A leucine at the start of a helix, just after a proline and a glycine, marked the site where a nanobody was modelled against an ArpU family encoded transcriptional regulator. The target sequence may be only one domain of that protein. Every structure and outcome here reflects how a prediction model saw the interface, and none was measured in a lab.

Target: MTKKLLTTAKHAERVLKNYRNFLKVAHLSDKPFSVHGQMLAEEIDRVIEELPGLEKAILVNQYQTRPKERQNRQQFCLDYDISAEDYNQLRNQALVNFAREYLGGVLLTMG

Starting nanobody: DVQLQASGGGSVQAGGSLRLSCVASQNISNFYSLGWYRQVPGSQRERVALISGDFTIYAGSVEGRFTISRDNAKNSIYLQMNNLKPEDSAVYYCRAYRRREYWGQGTQVTVSS

Numbering runs sequentially along each chain and follows no antibody scheme. The leucine was the target's L54, and the binder's Y32 and S33 in CDR1 and S52 in CDR2 gathered around it. Further along CDR2, F55 and I57 lay against the target's D86, L90 and I82. From the framework, Y37 and R47 hydrogen-bonded to the target's D81, while in CDR3, R95 bonded to the backbone of the target's D79 and Y97 rested on D79 and Y80.

The first step was F55Y in CDR2, where the phenylalanine had lain against the target's D86 and L90. Predicted affinity rose, and the mutation was carried forward. The tyrosine kept those contacts, also leaned on the target's Q89, and hydrogen-bonded to D86 and Q89. This helix offered a leucine beside polar side chains, so a ring with a hydroxyl at its tip probably served both kinds of neighbour.

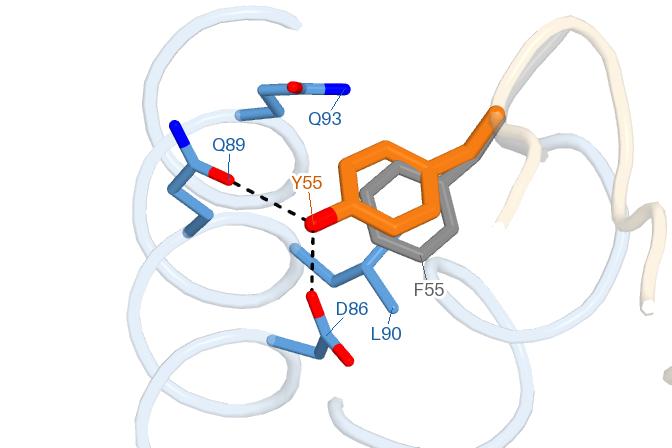
F55Y is shown near the target's D86, Q89, L90 and Q93, with the old side chain in gray, the new one in orange and target residues in blue. Throughout, dashed lines are the polar contacts of just the one model drawn; some don't hold up in repeat predictions, and the text doesn't count them.

Next came S33D in CDR1, replacing a serine that touched the target's L54. The variant came out far behind the best design so far in the prediction. The nanobody took a different pose, with the aspartate against the target's P52 and close to the like-charged E55. A carboxylate was probably a poor partner for the leucine, and the new pose brought a likely repulsion of its own.

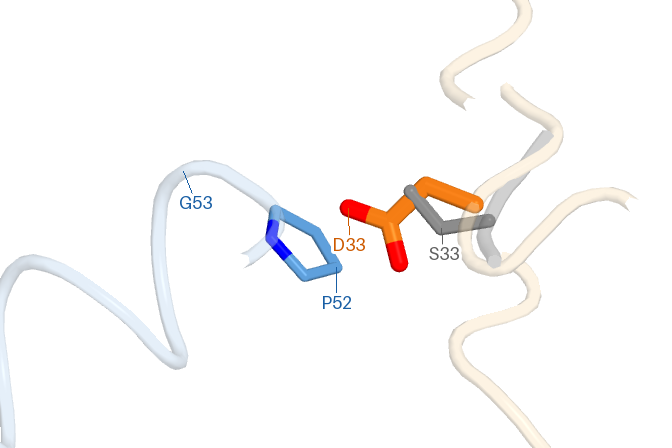
S33D is shown with the target's P52 and G53, the old binder laid onto the new pose.

Y32R changed the neighbouring CDR1 position. The tyrosine had spread over the target's G53, K56, A57 and Y80, and its backbone had hydrogen-bonded to that of L54. This mutation was expected to hurt badly. The model could not place the variant with confidence, leaving no contacts to read, though a long positive side chain may have been unwelcome near the target's K56.

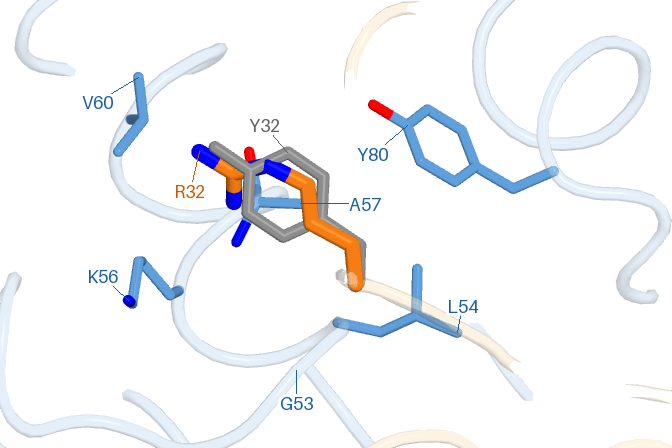
Y32R is laid onto the earlier design's pose, among the target's G53, L54, K56, A57, V60 and Y80.

Y32D put an acid in place of the same tyrosine, which had covered the target's G53, K56, A57 and Y80. It was superior by the score and joined Y55 in the best design so far. The aspartate gave up the contacts with G53, K56 and A57, but it kept the backbone bond to L54, stayed against Y80 and gained a hydrogen bond to that tyrosine. A well-placed acceptor seemed to be worth more here than the ring's broad coverage.

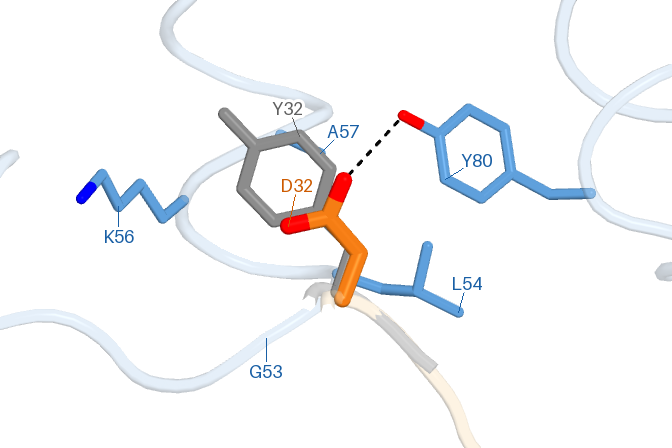
Y32D is shown with the target's G53, L54, K56, A57 and Y80.

In CDR2, G53L added a side chain to a binder glycine that only grazed the target's P52. Predicted affinity fell steeply, and no reliable pose emerged. The contacts did not explain the loss. There may have been no room for a leucine, or the loop may have relied on backbone angles that only glycine adopts easily.

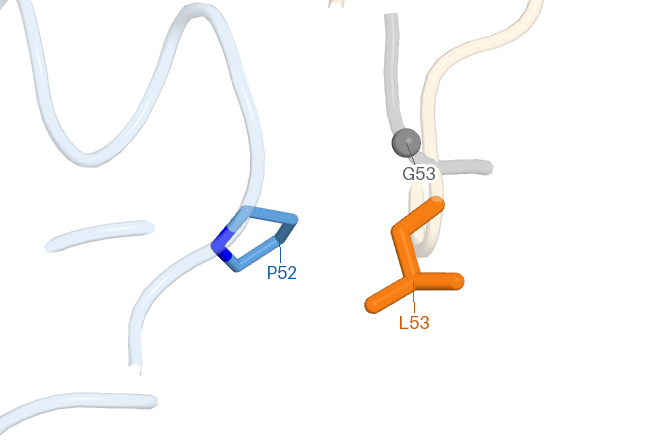
The binder's G53L mutation is shown beside the target's P52.

The following step, S52V, altered a CDR2 serine that lay against the target's L54 and hydrogen-bonded to its backbone. The result was far inferior by the score, and the model settled on no trustworthy arrangement. Valine has no hydroxyl, so the likely cost was the loss of that bond, which extra hydrophobic surface did not repay.

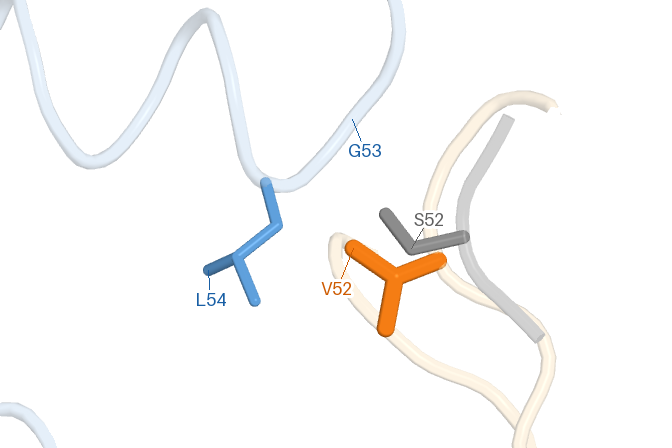
S52V is shown with the target's G53 and L54.

Y55T replaced the binder tyrosine that bonded to the target's D86 and Q89 and lay against L90. In the prediction it finished well behind the best design so far. Threonine touched only L90, and the binder's I57 also lost its contact with the target's I82. The short side chain apparently could not deliver its hydroxyl to the same partners, and removing the ring may have unsettled the surrounding loop.

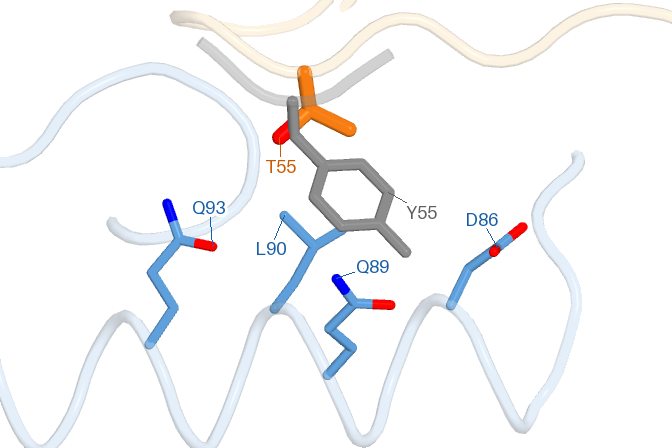
Y55T is shown with the target's D86, Q89, L90 and Q93.

S52I placed a larger hydrophobic residue where the binder's serine had touched the target's L54 and bonded to its backbone. It was expected to hurt severely. As with valine, the pose was uncertain. Two side chains unable to donate a hydrogen bond had now fared alike, which pointed to the hydroxyl, although isoleucine's bulk could also have mattered.

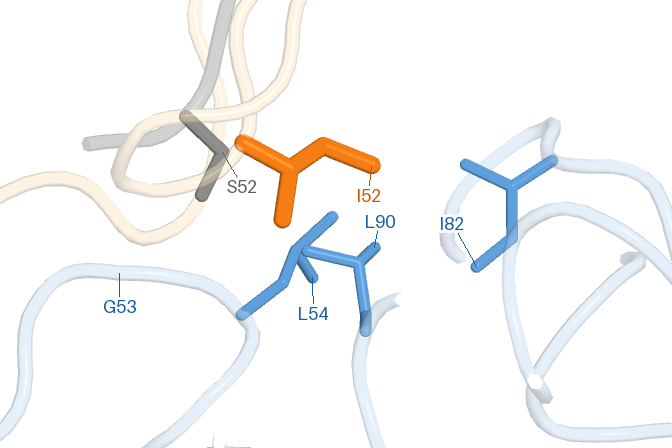
S52I is laid onto the earlier design's pose, near the target's G53, L54, I82 and L90.

With D32S, the mutation fell on the CDR1 aspartate that bonded to the target's Y80 and held the backbone link to L54. Predicted affinity dropped sharply. Serine kept the backbone link and still touched Y80, but the hydrogen bond to Y80 was gone. Being small and polar was therefore not enough. Serine offered neither the aspartate's bond nor the original tyrosine's coverage, which plausibly accounted for the loss.

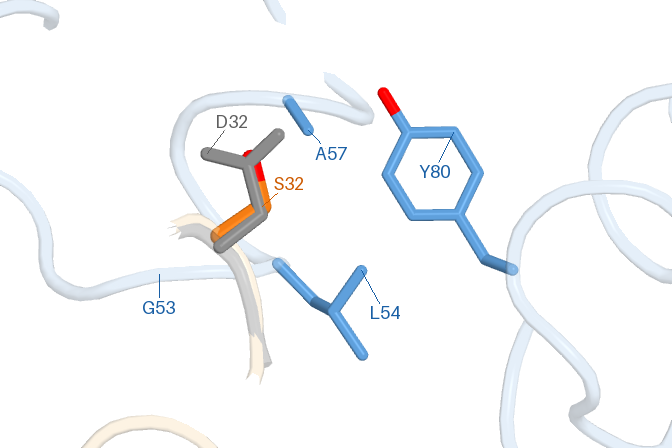
D32S is shown with the target's G53, L54, A57 and Y80.

S33I then replaced the CDR1 serine whose only partner was the target's L54. This design came out ahead in the prediction, and I33 was retained along with D32 and Y55. The isoleucine lay against both L54 and the target's Y80. It probably filled a hydrophobic space between the two, a reading that also fitted the poor showing of aspartate at this position.

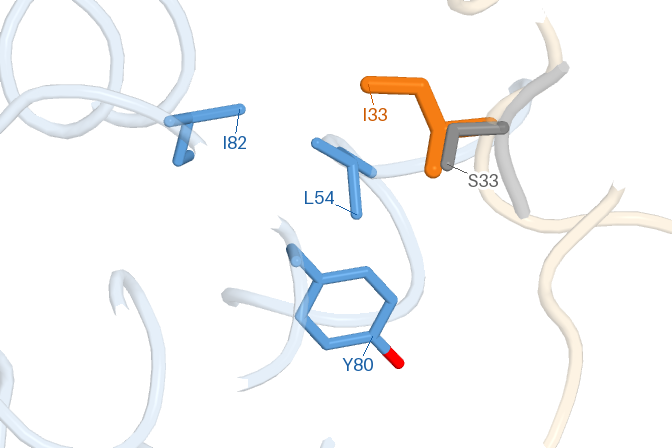
S33I is shown with the target's L54, Y80 and I82.

S52T was another change to the CDR2 serine that rested on the target's L54 and bonded to its backbone. It was expected to help, and it became part of the best design so far. Threonine preserved both interactions and also reached the target's L90. Because threonine and valine have nearly the same shape, the comparison suggested that the hydroxyl was decisive and that an extra methyl group paid off only alongside it.

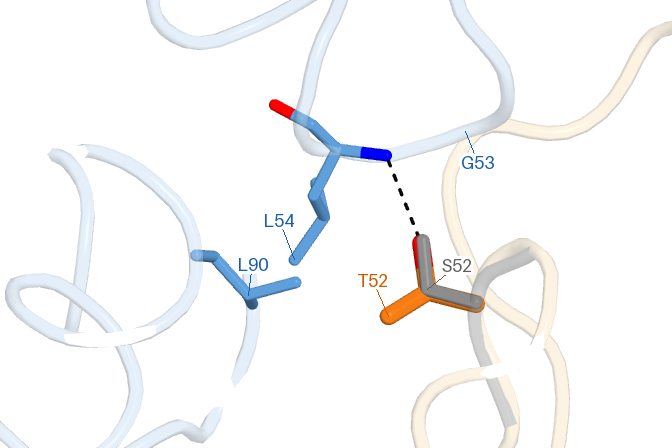
S52T is shown with the target's G53, L54 and L90.

Y55S shortened the CDR2 tyrosine, which in the current design bonded to the target's D86 and lay against D86, Q89 and L90. By the score, the variant was markedly inferior. Serine found a hydrogen bond to the target's Q93 but gave up the tyrosine's contacts, and the binder's I57 again parted from the target's I82. A new polar contact apparently could not make up for the missing ring.

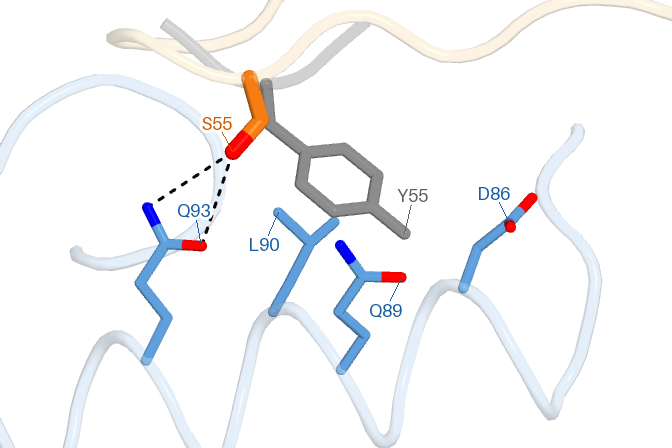
Y55S is shown with the target's D86, Q89, L90 and Q93.

I33S restored the starting residue in CDR1, removing an isoleucine that touched the target's L54 and Y80. Predicted affinity fell, so the isoleucine stayed. The serine reached only L54, as it had originally. This reversal supported the value of the contact with Y80 and indicated that the benefit persisted with T52 in the binder.

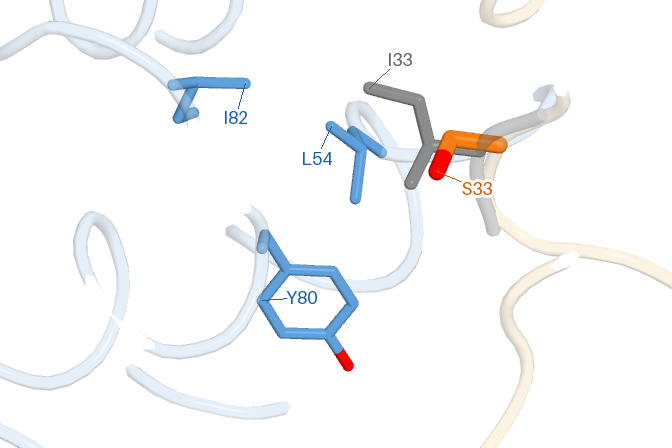
I33S is shown with the target's L54, Y80 and I82.

G53K introduced a long, charged side chain at the binder's CDR2 glycine, which now brushed the target's P52 and G53. The mutation was expected to do substantial harm, and the model gave no dependable pose. Since leucine and lysine had behaved alike despite their different chemistry, limited space or loop geometry seemed a likelier cause than charge.

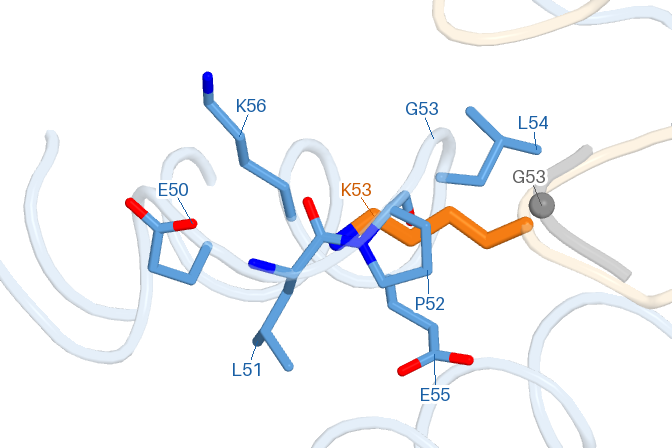
The binder's G53K mutation is laid onto the earlier design's pose, beside the target's E50, L51, P52, G53, L54, E55 and K56.

I57W enlarged a CDR2 isoleucine that by then lay against the target's I82 and D86. The prediction put it a long way behind the best design so far. Tryptophan touched D86 but not I82. Elsewhere, the binder's R95 gained a hydrogen bond to the backbone of the target's Y80, while I33 lost its contact with that residue. The bulky ring may have shifted the binder enough to spoil the hydrophobic fit in both places.

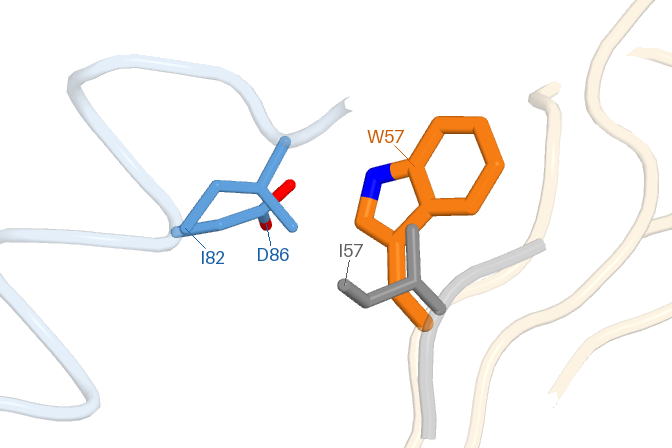
I57W is shown with the target's I82 and D86.

Y55H exchanged rings in CDR2, where the tyrosine bonded to the target's D86 and also touched Q89 and L90. It was inferior by the score, though less so than serine had been. Histidine kept only the contact with L90, and the binder's I57 once more lost the target's I82. The smaller ring may have retained some useful surface while lacking the reach to bond to D86.

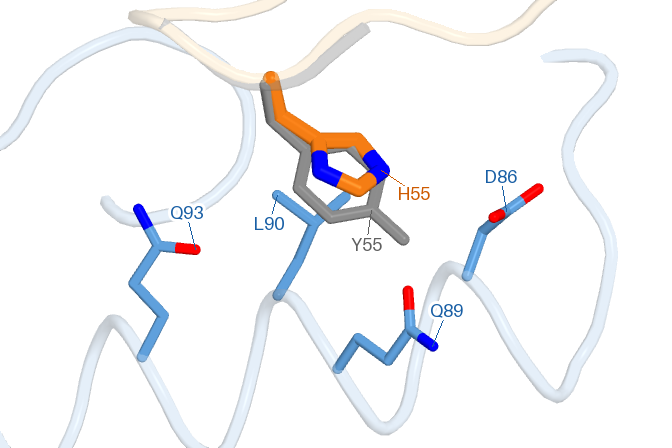
Y55H is shown with the target's D86, Q89, L90 and Q93.

The best design overall carried Y32D, S33I, S52T and F55Y. It came out far ahead of the starting nanobody in the prediction, and its interface was modelled with confidence.

Final nanobody: DVQLQASGGGSVQAGGSLRLSCVASQNISNFDILGWYRQVPGSQRERVALITGDYTIYAGSVEGRFTISRDNAKNSIYLQMNNLKPEDSAVYYCRAYRRREYWGQGTQVTVSS

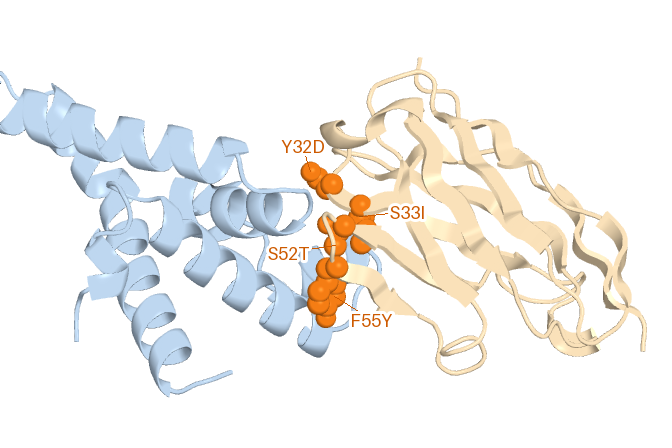
The whole final complex is shown with the target in pale blue, the binder in pale orange and the side chains that differ from the start as orange spheres.

Against this target, the predictions favored a close fit around L54 and Y80, with hydrogen bonds on either side of a hydrophobic centre. Binder position 32 did best with an aspartate that bonded to the target's Y80, and position 33 with an isoleucine spanning L54 and Y80. Position 52 called for a small hydroxyl-bearing residue to meet the L54 backbone, preferably threonine, which also reached L90. Tyrosine at 55 covered the target's L90 and Q89 while bonding to D86, and isoleucine at 57 held the contact with I82. The binder's Y37, R47, R95 and Y97 engaged the target's D79 to D81 in both the starting and final designs, but they were never mutated, so their preferences remained untested.

The predictions argued against arginine or serine at binder position 32, an acid at 33, purely hydrophobic side chains at 52, large replacements for the glycine at 53, smaller residues at 55 and tryptophan at 57. They favored added bulk when it was modest and left the existing contacts intact.